The target is a thioesterase domain-containing protein from a Chloroflexota bacterium.

Target sequence: MILASVLPKDPIQYLRKIIRGHNTMELNEYPFVTALGITLSENQGTNAIFEMARNETNVGGVRNSINGGILATYVEIAAHFIIRQNLRERSEIKHTQDLNIAYLNSAVSKITRAEASLVRMGRTSTVVVELWDGDRTTLFCHARVSCAVGNSKTE

Starting antibody Fv, with heavy (H:) and light (L:) chains each numbered sequentially: VH: EVKLVESGGGLVQPGGSLRLACATSGFQFQYISMSWVRQPPGKALEWLGFIQSEFFGSTTEYSASVKGRFTISRDNSQSSLYLQMNTLRAEDSATYYCARGYGISGTFFDYWGQGTLVTVSA VL: DIVMTQSPSSLAVSAGEKVTMNCKSSQSLVYEFGNSNVLAWYQQKPGQSPKLLIYWASRRFSGVPDRFTGSGSGTDFALTISSVQAEDLAVYYCKQGVNLYTFGGGTKLEIK

In silico complex, binder last:
């Protein structure tokens, strides 16, 4: 297991701050989705595939690779998307409980493909996210994301 | 380019043992789940078992038809998958394929080897 | 165990005709947490290894021609070829992935 080495000392707190404010939004309404160039290429409910183009706003790693903090944000966005589309009525994501990322290879390809798979759906909901190159030949990251899910306030 | 090549098939007597290998190249084998599938001559495909990737603990599951007699293993340093077949029976005669799992779960098989023939006969 | 039944066991058609073959499961193939059907179709041409055609019941795998369409949900699934080509001569297998993996018995397609 490898921790996110390019993020602040508490990368989960950093990512919670970014994600928490957009709990009920569509993918393209997340503040960083448009800036990061994240698009949804396949959606099967419990499984989805996203693509993110490498560009000037997301590079800064070794050999002009995508920054590790950007990769962690990408991972959490993908996980939250999967959990949100499987929420029962009157429930919401309360917060990310855990974000575990193994950084295995520098993300140097033109396209970083994120594959997200829902592993558990309950009061603690878990998604596995893997970041691959566009051809799915090199694994950049393997991640597990757990979120607390609870009841919404009735309006 | 992704390649899967089975080897180790041949003629074996009932009650005997045989070890099949699947040499892989063109992908990071350690992060990919693998399956074994067989096909008796003129008959349907039959899934035999899988072995998960390193991140899922390389755990195995087997079909009821072979559980207890067959063992799947992997050598990630050699990018190779193995099938140890013990207590072979006539009904185990088939072409044996290795198949690569697509996606995190490995539920769909995107690449297959050419197959290796096993004949169990007196 | 989930039983997968394919029909017909074989059929023969002329090039250019539309064909539909069926796959029935003994249990729902909808994944526990979602609406996705864990069903694949594989094509095996004579003397060749199988190839993935369709996954998630209706998604064409990369490089698969548009004439191949997967459909259905729950327990009833179909593979349709809108205009059969000579190269489509093969046995077609469905496979479930909800509880381990099970192939159907296959449908053999012959071209007149």
């Amino acid at each position: 297991m490898i921790l996110a080495s390019v993020l602040p000392k508490d990368p989960i707190q950093y990512l919670r701050k970014i994600i928490r404010g957009h709990n009920t939004m569509e993918l393209n309404e997340y503040p960083f989705v448009t800036a990061l160039g994240i698009t949804l290429s396949e959606n099967q409910g419990t499984n989805a595939i996203f693509e993110m183009a490498r560009n000037e706003t997301n590079v800064g790693g070794v050999r002009n690779s995508i920054n590790g903090g950007i990769l962690a944000t990408y991972v959490e966005i993908a996980a939250h998307f999967i959990i949100r589309q499987n929420l029962r009525e009157r429930s919401e994501i309360k917060h990310t409980q855990d974000l575990n990322i193994a950084y295995l290879n520098s993300a140097v390809s033109k396209i970083t493909r994120a594959e997200a798979s829902l592993v558990r759906m309950g009061r603690t909901s878990t998604v596995v996210v893997e970041l691959w190159d566009g051809d799915r030949t090199t694994l950049f990251c393997h991640a597990r994301v757990s979120c607390a899910v609870g009841n919404s306030k009735t309006e | 380019e992704v390649k899967l090549v089975e080897s180790g098939g041949g003629l074996v007597q009932p009650g005997g043992s045989l070890r099949l290998a699947c040499a892989t190249s063109g992908f990071q084998f350690q992060y990919i789940s693998m399956s074994w599938v067989r096909q008796p001559p003129g008959k349907a495909l039959e899934w035999l078992g899988f072995i998960q990737s390193e991140f899922f603990g390389s755990t195995t599951e087997y079909s009821a038809s072979v559980k207890g007699r067959f063992t799947i293993s992997r050598d990630n340093s050699q990018s190779s998958l193995y099938l140890q077949m013990n207590t072979l029976r006539a009904e185990d005669s088939a072409t044996y394929y290795c198949a690569r799992g697509y996606g995190i779960s490995g539920t769909f098989f995107d690449y297959w080897g050419q197959g290796t023939l096993v004949t169990v006969s007196a | 165990d989930i039983v997968m039944t394919q029909s017909p066991s074989s059929l023969a058609v002329s090039a250019g005709e539309k064909v539909t073959m069926n796959c029935k499961s003994s249990q729902s193939l909808v994944y526990e947490f979602g609406n996705s059907n864990v069903l694949a179709w594989y094509q095996q041409k004579p003397g060749q290894s199988p190839k993935l055609l369709i996954y998630w019941a209706s998604r064409r795998f990369s490089g698969v021609p548009d004439r191949f369409t997967g459909s259905g949900s729950g327990t009833d699934f179909a593979l349709t070829i809108s205009s059969v080509q000579a190269e489509d001569l093969a046995v077609y297998y469905c496979k479930q992935g909800v509880n381990l993996y099970t192939f159907g018995g296959g449908t053999k397609l012959e071209i007149k």

All structures and binding effects here come from computation, not measurement.

The first mutant, L:N35T, is flagged as sharply down in predicted affinity. L:Asn35, in CDR-L1, has no stable contact with the target, so no lost interaction explains why the threonine version cannot be placed reliably. Threonine branches close to the backbone and may distort the loop.

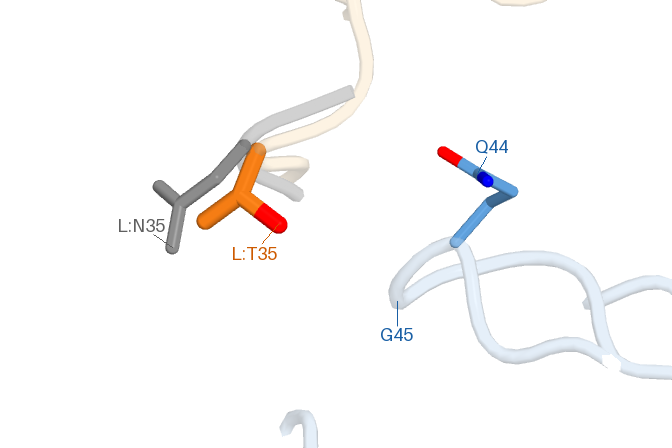
L:N35T overlaid on the earlier pose near target Gln44 and Gly45, with the old side chain gray, the new one orange and target residues blue. Throughout, dashed lines are the polar contacts of just the one model drawn; some don't hold up in repeat predictions, and the text doesn't count them.

H:Y102A/H:I104N versus the current lead, still the starting design, gives a large predicted advantage to the lead. In CDR-H3, H:Tyr102 hydrogen-bonds to target Arg113, while H:Ile104 lies across target Glu115, Ala116, Ser117, Val128 and Glu130. The mutant finds no convincing binding mode. Alanine cannot make the bond and asparagine offers less nonpolar surface, so either could be responsible.

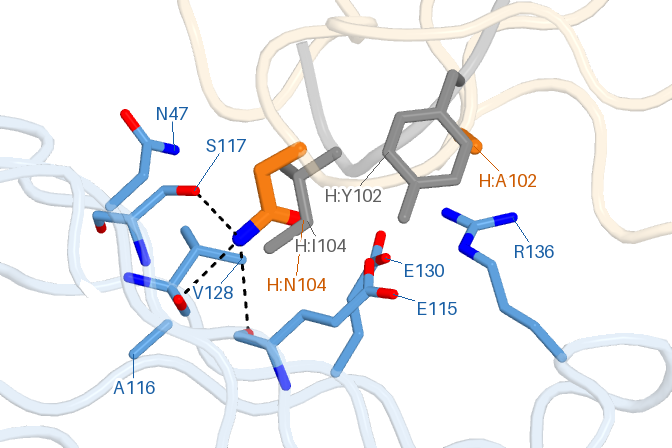
H:Y102A/H:I104N with target Asn47, Glu115, Ala116, Ser117, Val128, Glu130 and Arg136.

Modelling L:R59T suggests better binding to the target. In CDR-L2, L:Arg59 forms a salt bridge with target Glu42 and a hydrogen bond to the backbone of target Ser41. Threonine trades these for a hydrogen bond to target Gln44. A short polar side chain may cost less to hold in place than a flexible arginine. This mutant becomes the current lead.

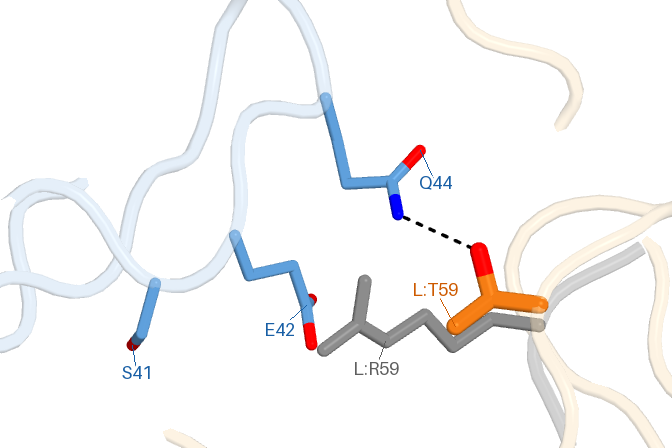
L:R59T with target Ser41, Glu42 and Gln44.

Taken as a pair, H:Y31W/L:Y55N appears to strongly disfavor modelled binding and is dropped. In CDR-H1, tryptophan keeps the contacts of H:Tyr31 with target Leu104 and Leu139 but loses target Trp132. The framework residue L:Tyr55 rests against target Glu42 and hydrogen-bonds to it, whereas the shorter asparagine holds no contact. The pose also shifts, and the two effects cannot be separated.

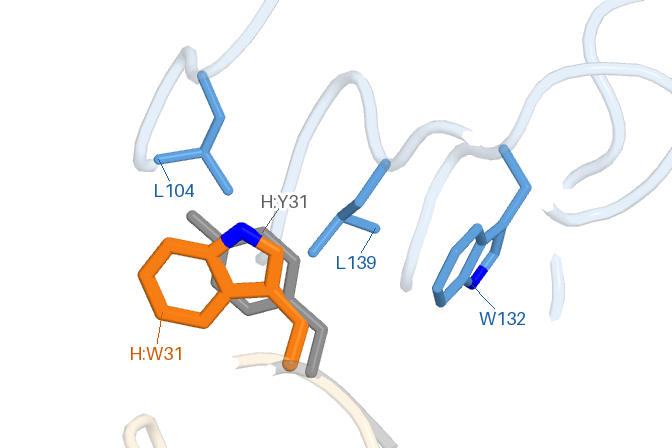
H:Y31W with target Leu104, Trp132 and Leu139.

With H:S105L/L:Y31D, the binder is expected to bind more avidly. In CDR-L1, a tyrosine that only grazes target Thr46 becomes an aspartate that hydrogen-bonds to it. In CDR-H3, H:Leu105 brushes target Ser117, where serine had no lasting contact.

The binder also repositions: H:Tyr102 meets target Arg136 and L:Asn35 bonds to target Asn86, while H:Phe55 leaves target Ala102. The new polar bonds plausibly help, though neither substitution can take sole credit. Both are carried forward.

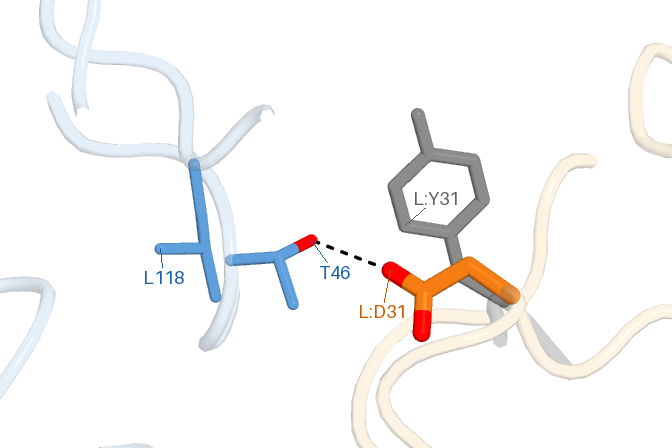
L:Y31D with target Thr46 and Leu118.

For H:G103N/H:I104K, predicted binding is greatly weakened relative to the current lead. Asparagine, like H:Gly103, only skims target Arg136. Lysine bonds to the backbone of target Glu115 but gives up isoleucine's packing there and on target Ala116. Hydrogen bonds appear elsewhere, while that between L:Asp31 and target Thr46 disappears. New bonds evidently need not repay disturbed packing.

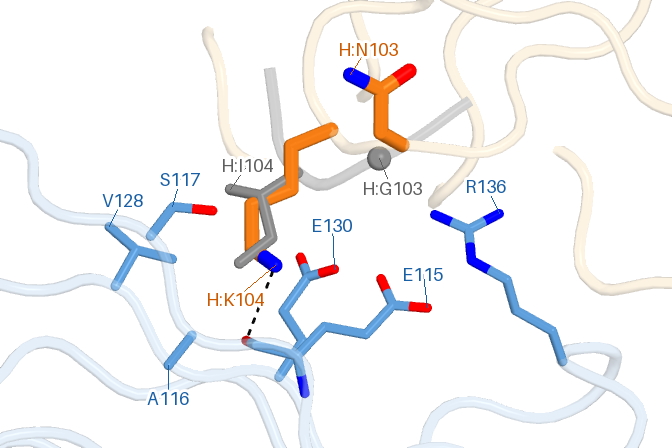
H:G103N/H:I104K with target Glu115, Ala116, Ser117, Val128, Glu130 and Arg136.

Mutant H:F56M/L:S36H registers a steep fall in computed affinity. In CDR-H2, H:Phe56 sits against target Val128 and His142, and methionine retains only the valine. In CDR-L1, histidine keeps the bond from L:Ser36 to the backbone of target Gln44, but presses against target Thr46 instead of hydrogen-bonding to it. The missing ring, the missing hydroxyl or both may matter.

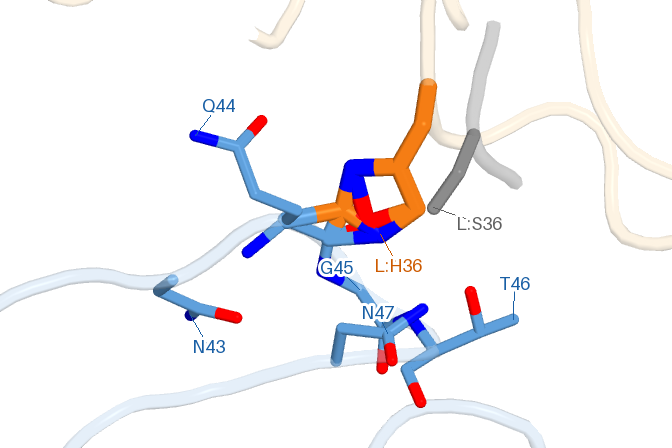
L:S36H with the target stretch from Asn43 to Asn47.

Between H:F56V and the current lead, the predicted advantage goes heavily to the lead. Without the ring that touches target Val128 and His142, no dependable pose emerges. This single substitution shows that the position matters, probably because valine is too short to cover the same surface.

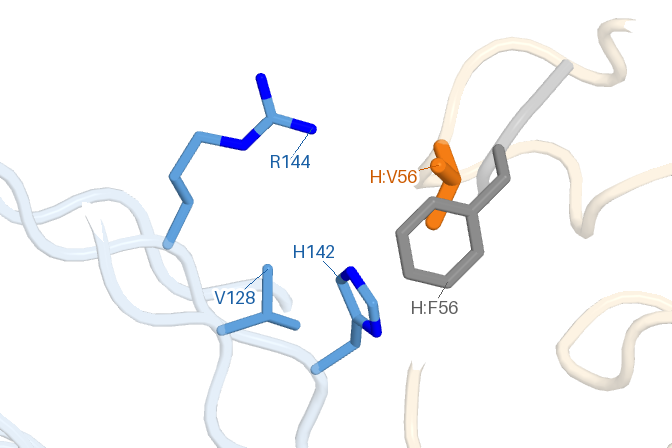
H:F56V with target Val128, His142 and Arg144.

Evaluating H:Q28L suggests much poorer predicted binding. In CDR-H1, H:Gln28 lies against target Thr138 and hydrogen-bonds to the backbone of target Leu139. Leucine is similar in size but has no amide to make that bond, which may be why the mutant's placement becomes uncertain.

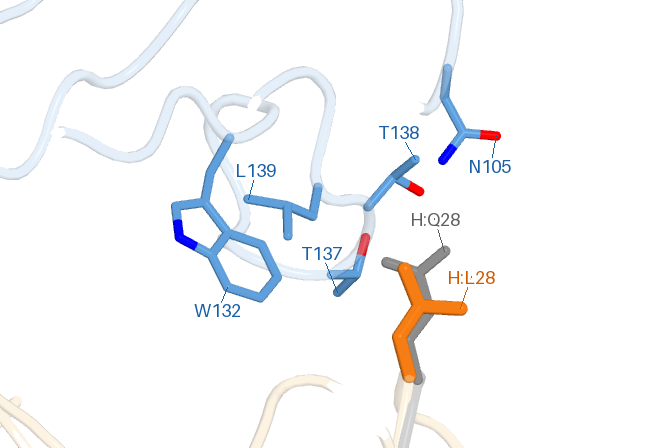
H:Q28L overlaid on the earlier pose, with target Asn105, Trp132, Thr137, Thr138 and Leu139.

Taken on its own, L:E32L appears neutral for computed binding. L:Glu32, in CDR-L1, scarcely reaches target Val119, and leucine makes no persistent contact. Neither charge nor hydrophobicity seems to count for much at this edge, and the current lead keeps its glutamate.

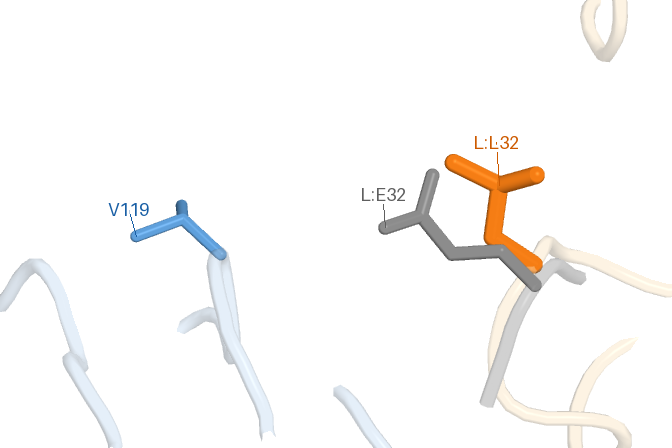
L:E32L with target Val119.

With H:L105I/L:Y55F, the binder is predicted to bind far less avidly. The mutant has no well-defined pose. Phenylalanine lacks the hydroxyl with which L:Tyr55 bonds to target Glu42, an appealing explanation. However, although H:Leu105 only brushes target Ser117, isoleucine's branching could also reshape CDR-H3.

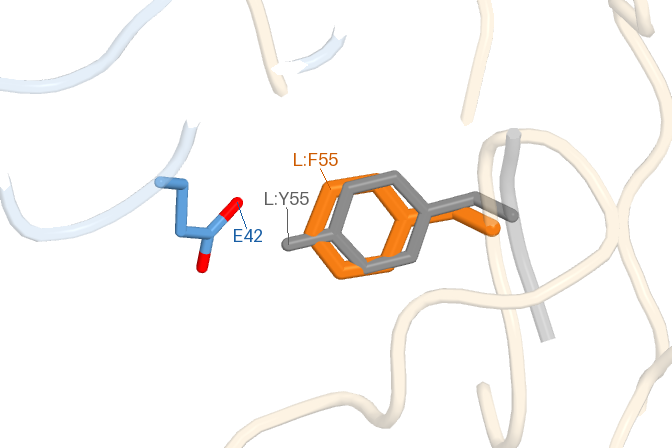
L:Y55F with target Glu42.

The computed call on H:F55K is much weaker binding than the current lead. H:Phe55, in CDR-H2, nestles against target Leu104 and His142, and its backbone bonds to target Arg144. With lysine, the complex cannot be modelled with confidence. A flexible, charged chain is probably a poor substitute for a flat ring on this partly hydrophobic patch.

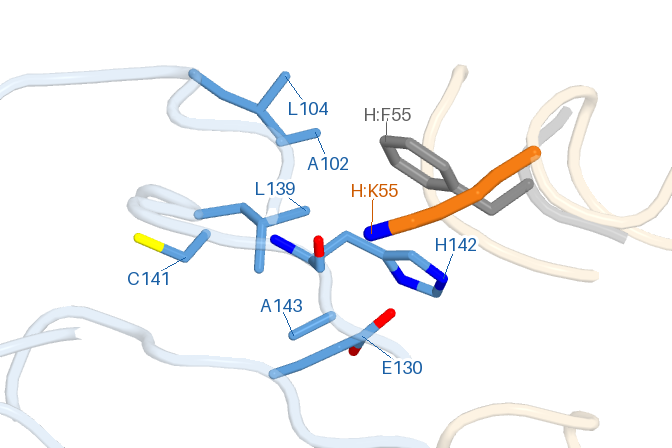
H:F55K overlaid on the earlier pose, with target residues including Ala102, Leu104, Leu139 and His142.

Mutant H:Q52R/H:S53N is flagged as up in predicted affinity. Neither CDR-H2 position holds a target contact before or after. Nearby, H:Phe55 gains packing against target Leu139, while H:Phe56 eases away from target His142. The contacts do not clearly explain the gain, which may come from an adjustment of the loop. Both substitutions join the current lead.

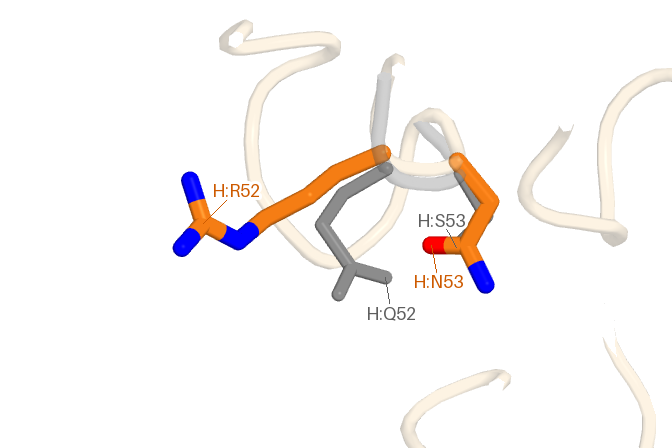
H:Q52R/H:S53N, with no target residue near enough to draw.

L:N35G versus the current lead is a predicted tie, so asparagine stays. Glycine gives up the hydrogen bond to target Asn86 and only grazes target Gln44 and Thr46, while H:Ile32 loses contact with target Trp132. The bond therefore looks dispensable. Glycine and asparagine both adopt backbone angles that are difficult for threonine, which could explain the earlier loss at this position.

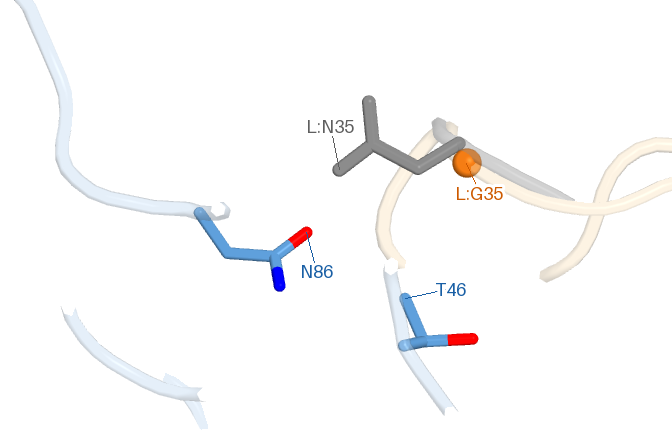
L:N35G with target Thr46 and Asn86.

Modelling H:F56L/L:Y55M suggests far poorer binding. H:Phe56 now touches target Val128, His142 and Arg144 only lightly, and leucine loses even that. The backbone bond from H:Phe55 to target Arg144 also goes. Methionine, replacing L:Tyr55, makes only glancing contact with target Glu42 and no hydrogen bond, so both sites are suspects.

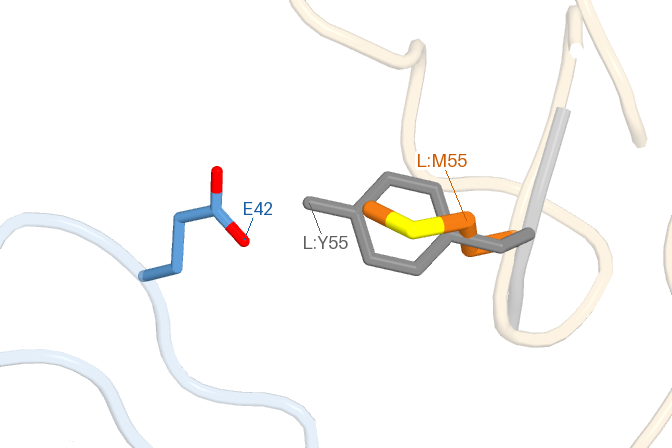
L:Y55M with target Glu42.

Taken together, H:Y31R/H:F56R appears to strongly disfavor computed binding. No trustworthy pose remains. One arginine replaces the ring covering target Leu104 and Leu139, and the other replaces the ring near target Val128 and Arg144. Charge on hydrophobic surface, or repulsion by the target's arginine, could account for the loss.

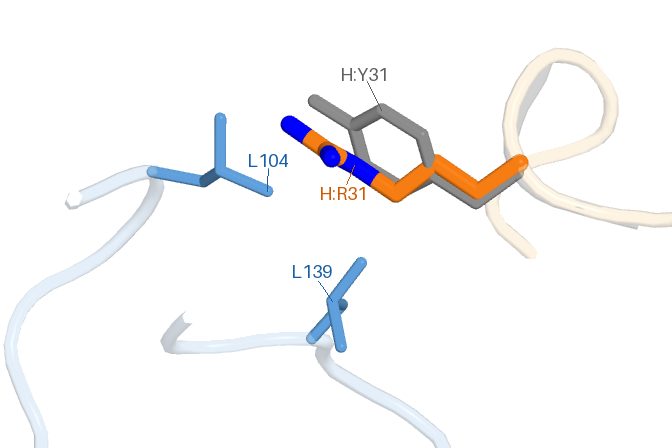
H:Y31R overlaid on the earlier pose, with target Leu104 and Leu139.

With H:F56L alone, the binder is expected to bind much less avidly. Leucine again makes no stable contact and H:Phe55 again loses its backbone bond to target Arg144, although the backbone of H:Gly103 gains one to target Arg136. This substitution is thus enough for a large loss without L:Y55M. Despite its light contacts, H:Phe56 may hold its neighbor in position.

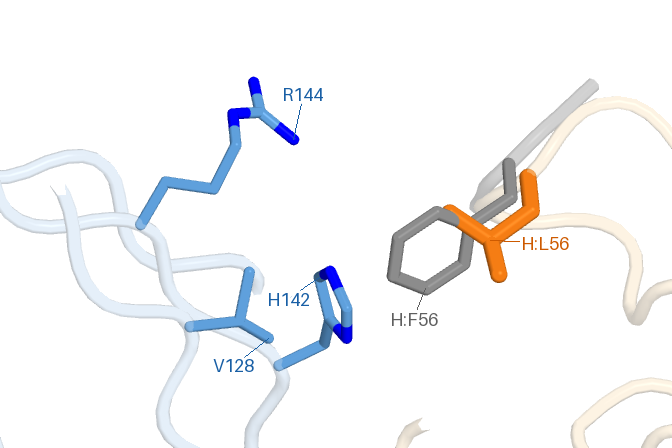
H:F56L with target Val128, His142 and Arg144.

The best design carries H:Q52R/H:S53N/H:S105L/L:Y31D/L:R59T. It has a confidently modelled interface and is predicted to bind far better than the start.

Final sequence: VH: EVKLVESGGGLVQPGGSLRLACATSGFQFQYISMSWVRQPPGKALEWLGFIRNEFFGSTTEYSASVKGRFTISRDNSQSSLYLQMNTLRAEDSATYYCARGYGILGTFFDYWGQGTLVTVSA VL: DIVMTQSPSSLAVSAGEKVTMNCKSSQSLVDEFGNSNVLAWYQQKPGQSPKLLIYWASTRFSGVPDRFTGSGSGTDFALTISSVQAEDLAVYYCKQGVNLYTFGGGTKLEIK

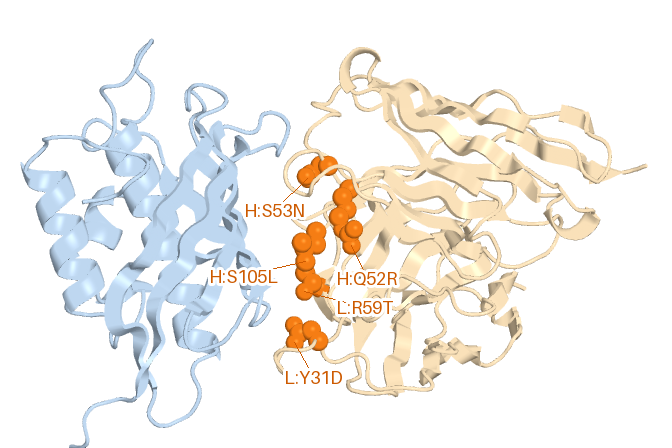
The final complex, with the target pale blue, the binder pale orange and side chains that differ from the start as orange spheres.

Against this target, the predictions favor aromatic and hydrophobic side chains on the heavy chain. H:Tyr31 and H:Phe55 cover target Leu104 and Leu139, H:Ile32 meets target Trp132, and H:Ile104 spans the target surface around Ala116 and Val128. Hydrogen bonds from H:Gln28 to the target backbone and from H:Tyr102 to target Arg113 supplement this packing. Single substitutions support keeping H:Gln28, H:Phe55 and H:Phe56, whereas the evidence for H:Tyr31, H:Tyr102, H:Ile104, L:Ser36 and L:Tyr55 comes only from pairs.

On the light chain, the predictions favor hydrogen-bonding groups facing target Glu42, Gln44 and Thr46: the hydroxyl of L:Tyr55 and the short polar side chains of L:Asp31, L:Ser36 and L:Thr59. The rings of L:Phe33 and L:Trp56 supply packing alongside them. The changes to avoid are aliphatic or charged replacements for the CDR-H2 rings, polar replacements for H:Ile104, leucine for H:Gln28 and threonine for L:Asn35. The predicted gains come mostly from positions that initially touch the target little or not at all.